The target is dephospho-CoA kinase from Desulfarculaceae.

Target sequence: MLKVGLTGGIATGKSTVAAMLIELGAPVVDSDILAREAVAKGSEGLREVRRVFGDKVLDEEQNLDRRAMRELIFQDPGARERLNSIVHPRVAALIDRQVDELERIGRQVVFVDVPLLYEVGWEDLMDVVVLVYVPAEVQLRRLMKRDQVERDQAVNALKAQLPIEQKLKKAQFLVDNQGSLEETREQVVALWARLQSQLCGHRQPGNSEPTRK

Starting binder: MSSEELFKQFYWFRIFIRGLTFEELKKEIKKFLKKNGLQKNEEFKFGILAEVRENYPEFDENFPELKKFVLSQ

Predicted structure:
């Protein structure tokens, strides 16, 4: 089973590529949903959050008080790192459960949709990463048009993420979204076929199977 | 605030605002900006606006109003 990180940047069109993959029948997992599940009411993750941060981060219904938690982690990078250390391993475990389920039904590839994948350091959870890419100047023009902002305002927004050129150097695969939807779709179809066909040739009964522990 | 620190904040901000109504979103942004002294931080303000537009299409029709609101804080 191949875990493929799917990421991009502001205004690169990652959601368009994700939709194309879903349309082709690719399994796509939303990591933001898994992060919320990791600290959902009744979860072990929420019990650990309560143990580390105290009852002040729970609401009257015993859910995570998202406002309280957000305010705490914004003022204190140490608190943010503690929350990350609770949530990220549990998201990784949830991904592995989805991988196991998909593998049981004969699937070979899963995409994990991770906004800010490199910014949060999740590339190490993936076997490979696909970057939905446009050059920085295209990204800037598209953001200005989309959000109806001036150039300097769009530059300010882009500073909230790693530069797309840094992500380009790290990703194993690209979908170049500079062109038409048709040109993007052709790349997505080719990528999907490539990932499936390469893995079919590499799946063999009797490779030394350490059982998952 | 450094860019690295800022994008770590956007990760959790995005996770924690899911399910808010538009009026609740405005209140949360205003409170967050004021409480943390970010009312003059253009990178954070435009970063938030871009992240909302990127990840929450249910607010697309409200985006012009959201932009005016955030920038007036």
């Amino acid at each position: 089973m191949l875990k493929v990180g799917l990421t991009g940047g502001i205004a690169t069109g990652k959601s368009t590529v994700a939709a194309m993959l879903i349309e082709l029948g690719a399994p796509v997992v939303d990591s933001d949903i898994l992060a919320r599940e990791a600290v959902a009411k009744g979860s072990e993750g929420l019990r650990e959050v309560r143990r580390v941060f105290g009852d002040k981060v729970l609401d009257e219904e015993q859910n995570l008080d998202r406002r309280a938690m957000r305010e705490l982690i914004f003022q204190d990078p140490g608190a943010r790192e503690r929350l990350n250390s609770i949530v990220h391993p549990r998201v990784a475990a949830l991904i592995d459960r989805q991988v196991d389920e998909l593998e049981r039904i004969g699937r070979q590839v899963v995409f994990v949709d991770v906004p800010l994948l490199y910014e949060v350091g999740w590339e190490d959870l993936m076997d490979v990463v696909v970057l939905v890419y446009v050059p920085a100047e295209v990204q800037l023009r598209r953001l200005m048009k989309r959000d109806q902002v001036e150039r300097d305002q769009a530059v300010n927004a882009l500073k909230a993420q790693l530069p797309i050129e840094q992500k380009l150097k790290k990703a194993q695969f690209l979908v170049d979204n500079q062109g038409s939807l048709e040109e993007t779709r052709e790349q997505v179809v080719a990528l999907w076929a490539r990932l499936q066909s390469q893995l079919c040739g590499h799946r063999q009964p009797g490779n030394s199977e350490p059982t998952r522990k | 605030m450094s860019s690295e620190e800022l994008f770590k904040q956007f990760y959790w901000f995005r996770i924690f605002i899911r399910g808010l109504t538009f009026e609740e979103l405005k209140k949360e942004i205003k409170k967050f900006l004021k409480k943390n002294g970010l009312q003059k931080n253009e990178e954070f303000k435009f970063g938030i606006l871009a992240e909302v537009r990127e990840n929450y299409p249910e607010f697309d029709e409200n985006f012009p109003e959201l932009k005016k609101f955030v920038l007036s804080q």

All structures here are modelled, and every statement about binding is a prediction drawn from those models rather than a measurement.

Bearing L38V+F46H, the binder is predicted to bind much less strongly than the parent, meaning the best design so far, here the starting one. Shortening loop residue 38 costs its contact with target F74. In helix 3, H46 keeps target Q153, N156 and A157 but loses V149. Both replacements give up hydrophobic contact, so either could be responsible.

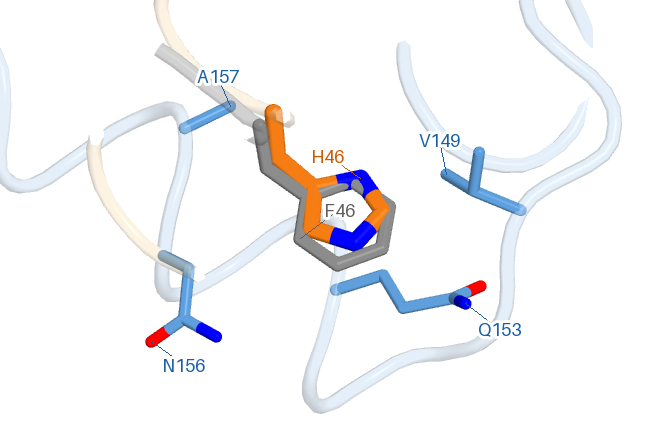
F46H beside target V149, Q153, N156 and A157, with the old side chain gray, the new one orange and target residues blue. Here and below, any dashes link polar atoms that lie close in one sampled model; the description keeps to bonds found in a majority of the models.

The binder is changed by F7Y+R53N, and the predicted result is essentially no net effect. In helix 1, Y7 lies against target E119, A160, Q161 and L162, as the phenylalanine does. In helix 3, N53 trades a salt bridge to target D147 for a hydrogen bond. It loses the backbone hydrogen bond to target R146 but also removes a positive charge beside that arginine, so these effects may cancel.

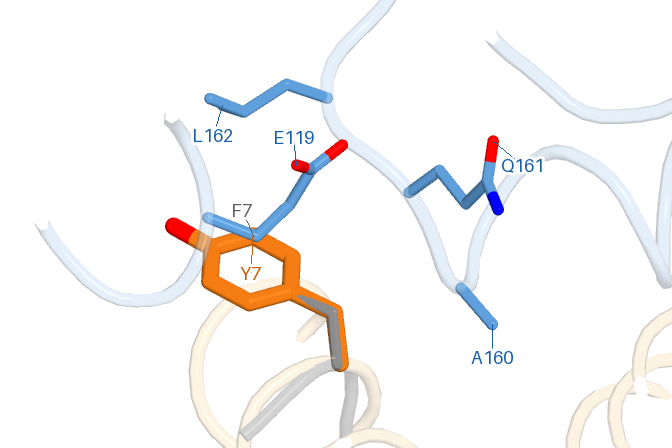
F7Y with target E119, A160, Q161 and L162.

The F13W+F44M form is predicted to grip the target less tightly. The larger W13 in helix 1 rests on target R70 and F74, while M44 in helix 3 loses a faint contact with F74. Binder W12 also loses its hydrogen bond to target N84, and binder E51 its bond to Q161. The extra bulk may nudge the helices out of position.

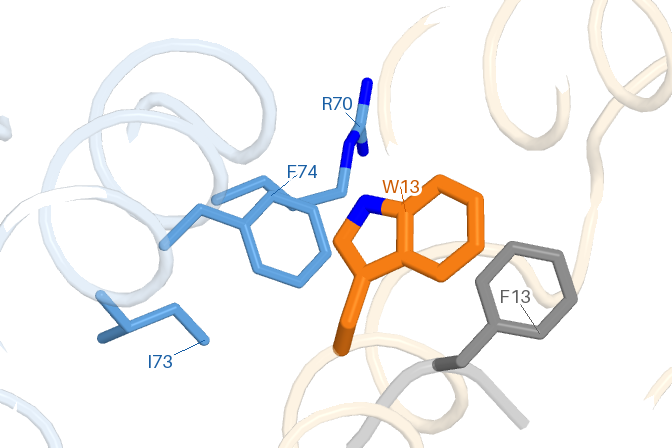
F13W with target R70, I73 and F74.

With L6F+K35F, predicted binding is about as strong as the parent's. F6 in helix 1 gains a hold on target A160, but binder F10 loses its own. F35 in helix 2 still touches target E71 without the lysine's salt bridge. This looks like an exchange of contacts with little net gain.

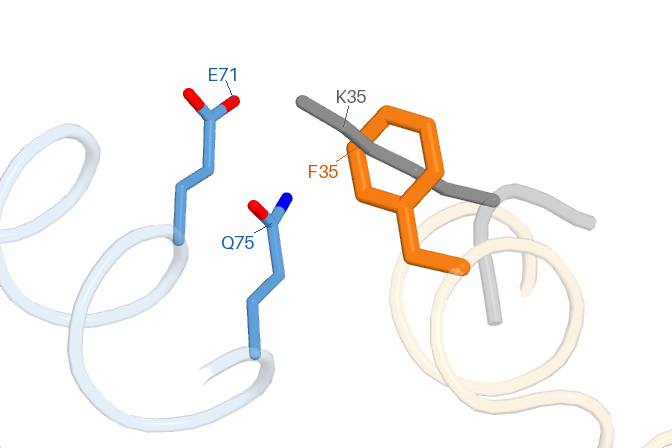
K35F near target E71 and Q75.

Changing the binder by F7M+F63I brings a large predicted impairment. M7 reaches the same target residues as the ring it replaces, whereas I63 in helix 4 no longer holds target D147. That lost contact seems a small cause for such a drop. The aromatic rings may also provide shape or internal support that these aliphatic side chains cannot.

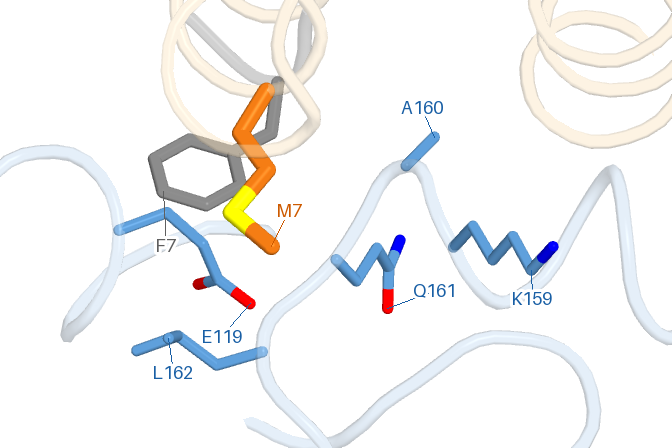
F7M among target E119 and K159 through L162.

The I15V+E54K form is expected to grip far less tightly, and the model cannot place it reliably on the target. In the parent, I15 in helix 1 sits against target D32. E54 in helix 3 touches target I10, hydrogen-bonds to the A11 backbone and pairs with R146. A lysine would put positive charge at a site suited to an anion, making the reversal a plausible culprit.

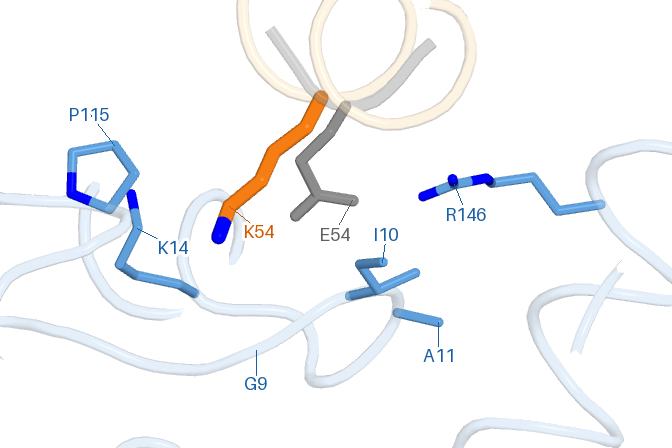
E54K near target G9, I10, A11, K14, P115 and R146.

Carrying N36R+E51D, the binder has weaker predicted binding. Its new R36 in helix 2 keeps contact with target F74 and adds a hydrogen bond to that residue's backbone. In helix 3, D51 is a methylene shorter than glutamate and loses the bond to target Q161. That loss, along with the bond from binder W12 to target N84, may outweigh the gain.

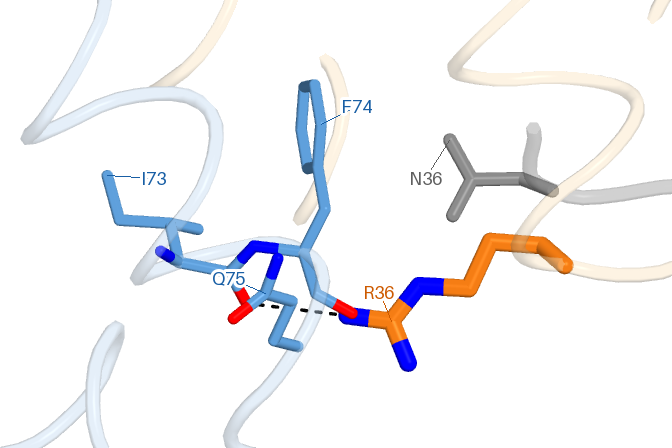
Binder replacement N36R beside target I73, F74 and Q75.

When the binder takes I15V+N36H, the predicted consequence is impairment. V15 only grazes target D32, A35 and R36, losing the backbone hydrogen bond to R36, although binder H36 adds target Q75 to its F74 contact. Valine may be too short here. Still, this mutant fares less badly than I15V+E54K, which strengthens the suspicion of E54K.

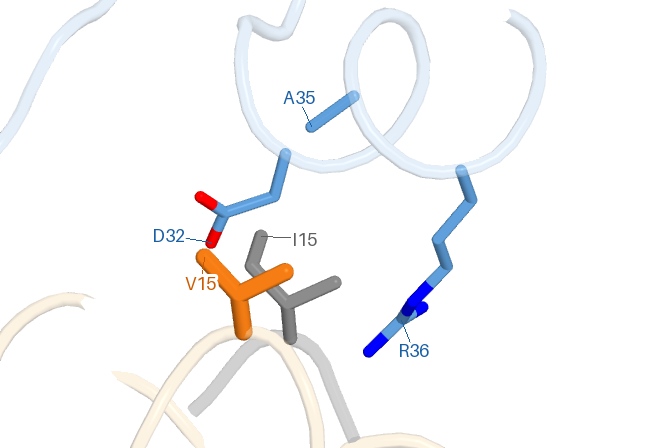
I15V facing target D32, A35 and R36.

The Y11A+R14Y form has a looser predicted grip. Both helix 1 positions now touch target L116, but residue 11 gives up V120, and residue 14 gives up P115 and its salt bridge to D32. Binder R18 pairs with target D32 instead, apparently without making up for the lost contacts.

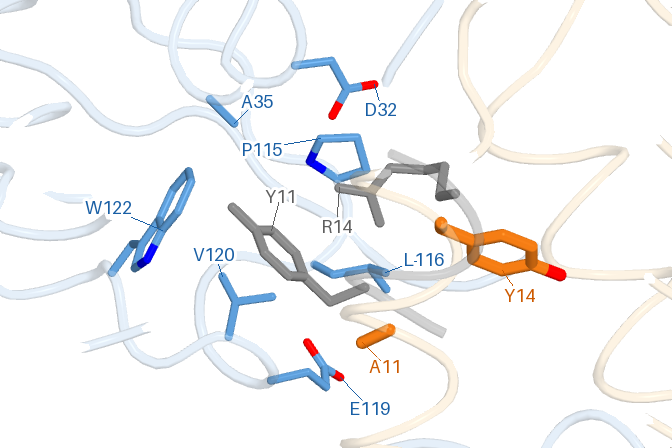
Y11A and R14Y with target D32, P115, L116, V120 and their neighbours.

Bearing R14K+K31E, the binder is predicted to bind with roughly unchanged strength. Binder K14 preserves the salt bridge to target D32 but loses P115. In helix 2, E31 turns a like-charge encounter with target R67 into a salt bridge. That sounds favorable, but any benefit may be offset at position 14 or weakened by surrounding water.

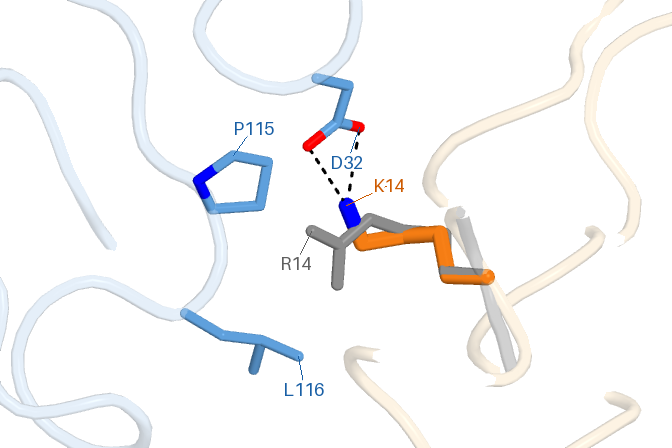
R14K with target D32, P115 and L116.

The binder is changed by F7R+E51Y, and predicted binding suffers. R7 hydrogen-bonds to the backbone of target K159 and Q161 but loses contact with E119. Y51 swaps the hydrogen bond to target Q161 for contact with L116. Both replacements tried at 51 lose that bond and belong to weaker mutants, though neither is tested alone.

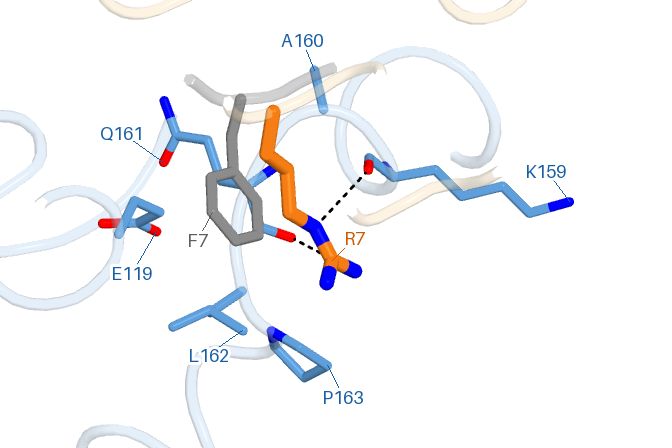
F7R with target E119 and K159 through P163.

The F7L+F16L form is modelled as gripping less tightly. L7 no longer reaches target L162. Further along helix 1, L16 keeps target R66 and R70 and gains a backbone hydrogen bond to R70, but loses L64 and M69. Leucine seems too small to fill either site as a ring does.

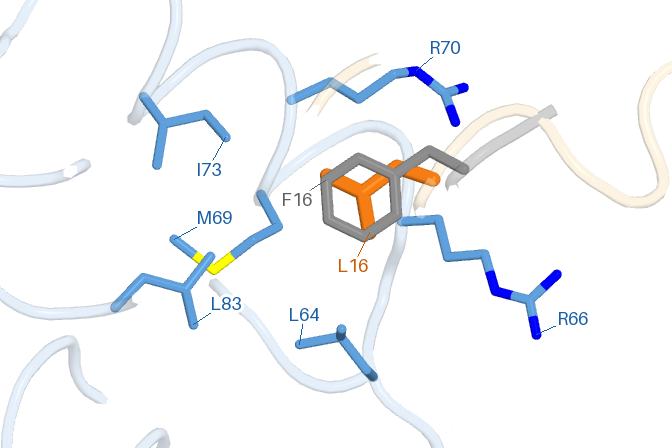
F16L among target L64, R66, M69, R70, I73 and L83.

With K8Y+F16I, the binder is predicted to bind much less strongly. Y8 in helix 1 leaves target R80 and the salt bridge with E81 for N84 and V120. I16 merely brushes target R66 and R70, and binder W12 and I15 lose contacts too. A β-branched residue probably fills this pocket poorly, though the lost charge pair may share the blame.

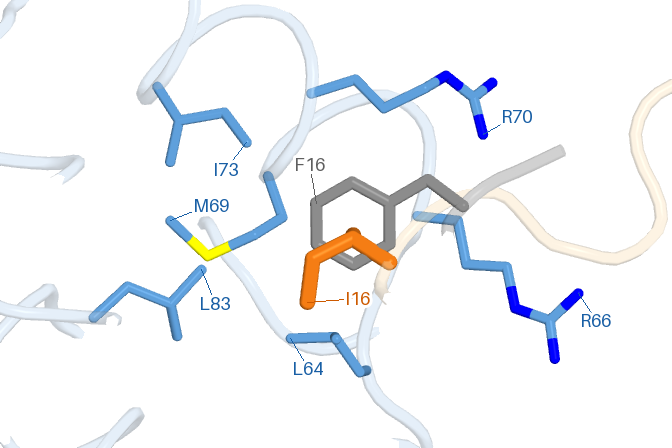
F16I among target L64, R66, M69, R70, I73 and L83.

Changing the binder by F13D+R53Y leads to severe predicted impairment, with no dependable bound arrangement. The parent's F13 hardly meets the target, so aspartate there may instead disturb the binder's own hydrophobic packing. Tyrosine at 53 cannot form the salt bridge to target D147, but neither can the tolerated asparagine, so that alone is an unlikely explanation.

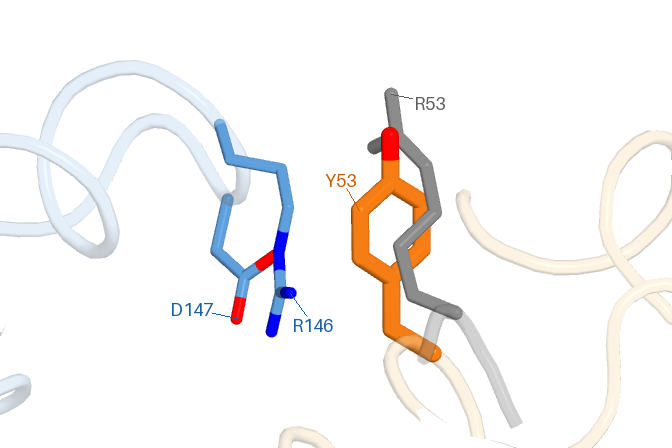
R53Y beside target R146 and D147.

The Y11H+R53H form is predicted to grip more tightly, and it becomes the parent. H11 keeps target V120 and adds W122. H53 rests against target R146 and hydrogen-bonds to D147, probably without arginine's repulsive charge. Binder Q9 also gains a hydrogen bond to the backbone of target F74. N53 makes similar contacts in a mutant with no gain, which hints at a role for H11 without isolating it.

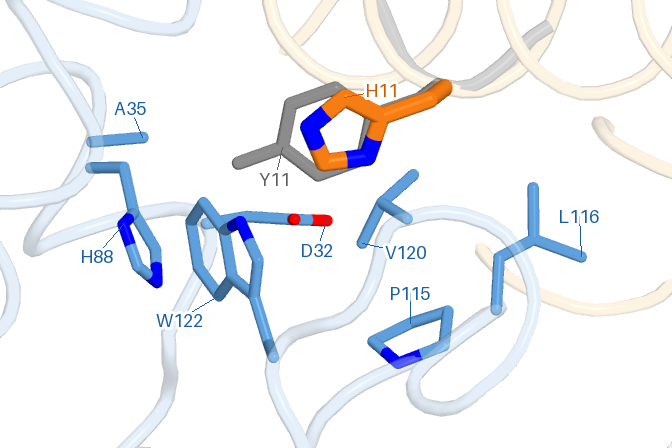
Y11H with target L116, V120, W122 and nearby residues.

Bearing F7Y+L49F, the binder is predicted to bind far less strongly than this new parent. F49 in helix 3 reaches target V149, but Y7 loses L162 and binder E51 loses its hydrogen bond to Q161. Since F7Y is tolerated alongside R53N, the bulk at 49 is the likelier problem, perhaps because it shifts the helix.

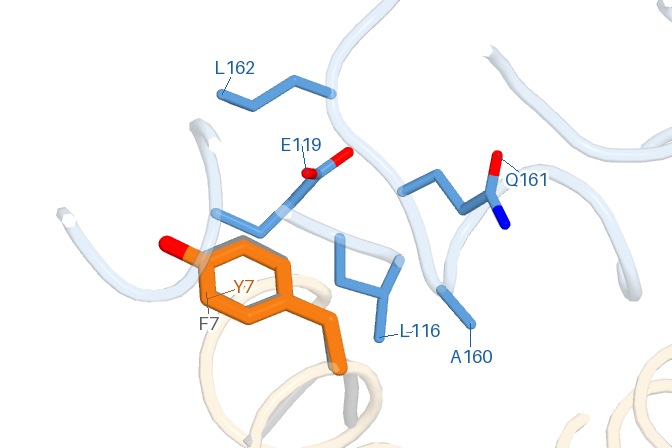
F7Y, from the mutant with L49F, near target L116, E119 and A160 through L162.

The binder is changed by F7Y+F32M, and what follows is a predicted enhancement, so both replacements are kept. Y7 retains target E119, A160, Q161 and L162. In helix 2, M32 keeps target F74 while releasing R70 and E71, and binder K31 now forms a salt bridge with E71. The flexible methionine may let this helix settle better. The contrast with the previous mutant shows how much the outcome depends on F7Y's partner.

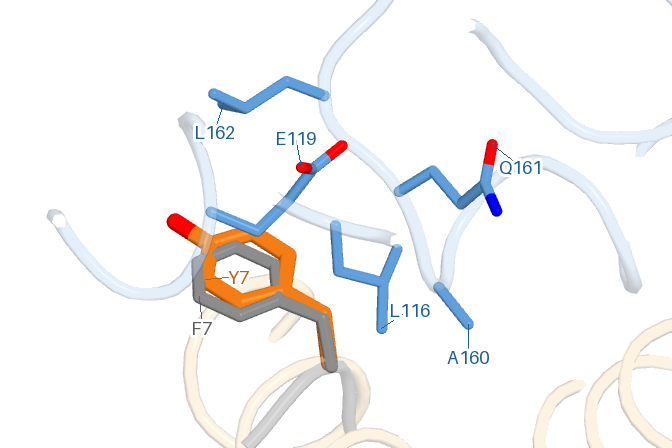
F7Y, from the mutant with F32M, near target L116, E119 and A160 through L162.

The best design overall is F7Y+Y11H+F32M+R53H, with a confidently modelled interface and much stronger predicted binding than the start.

Final binder: MSSEELYKQFHWFRIFIRGLTFEELKKEIKKMLKKNGLQKNEEFKFGILAEVHENYPEFDENFPELKKFVLSQ

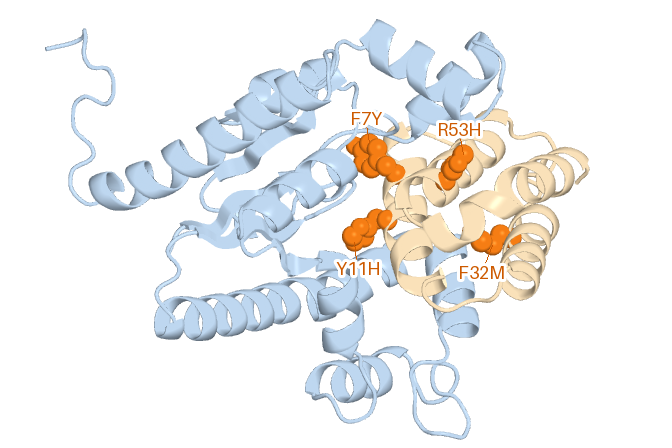
The final complex, with the target pale blue, the binder pale orange and the side chains that differ from the start as orange spheres.

The predictions favor a binder whose first helix presents large side chains: F or Y at 7 against target E119 and A160 through L162, W12 against I73, L83 and V87, and F16 against L64, M69 and R70. On the same helix they favor H11 beside target V120 and W122, I15 by A35 and R36, a positive residue at 14 for D32, and K8 for E81.

Elsewhere, the favored design surrounds target F74 with binder M32, N36, L38 and F44, and pairs binder E28 with target R67 and R70. It keeps F46 on target V149 and F63 on D147. Around target R146 and D147, the predictions favor histidine at 53 and glutamate at 54.

They disfavor smaller side chains at 15, 16, 38 and 63, non-aromatic residues at 7, added bulk at 49, replacing F13 or E51, and a positive charge at 54. Because the replacements come in pairs, each of these preferences is an inference, and an added contact often comes with no predicted gain.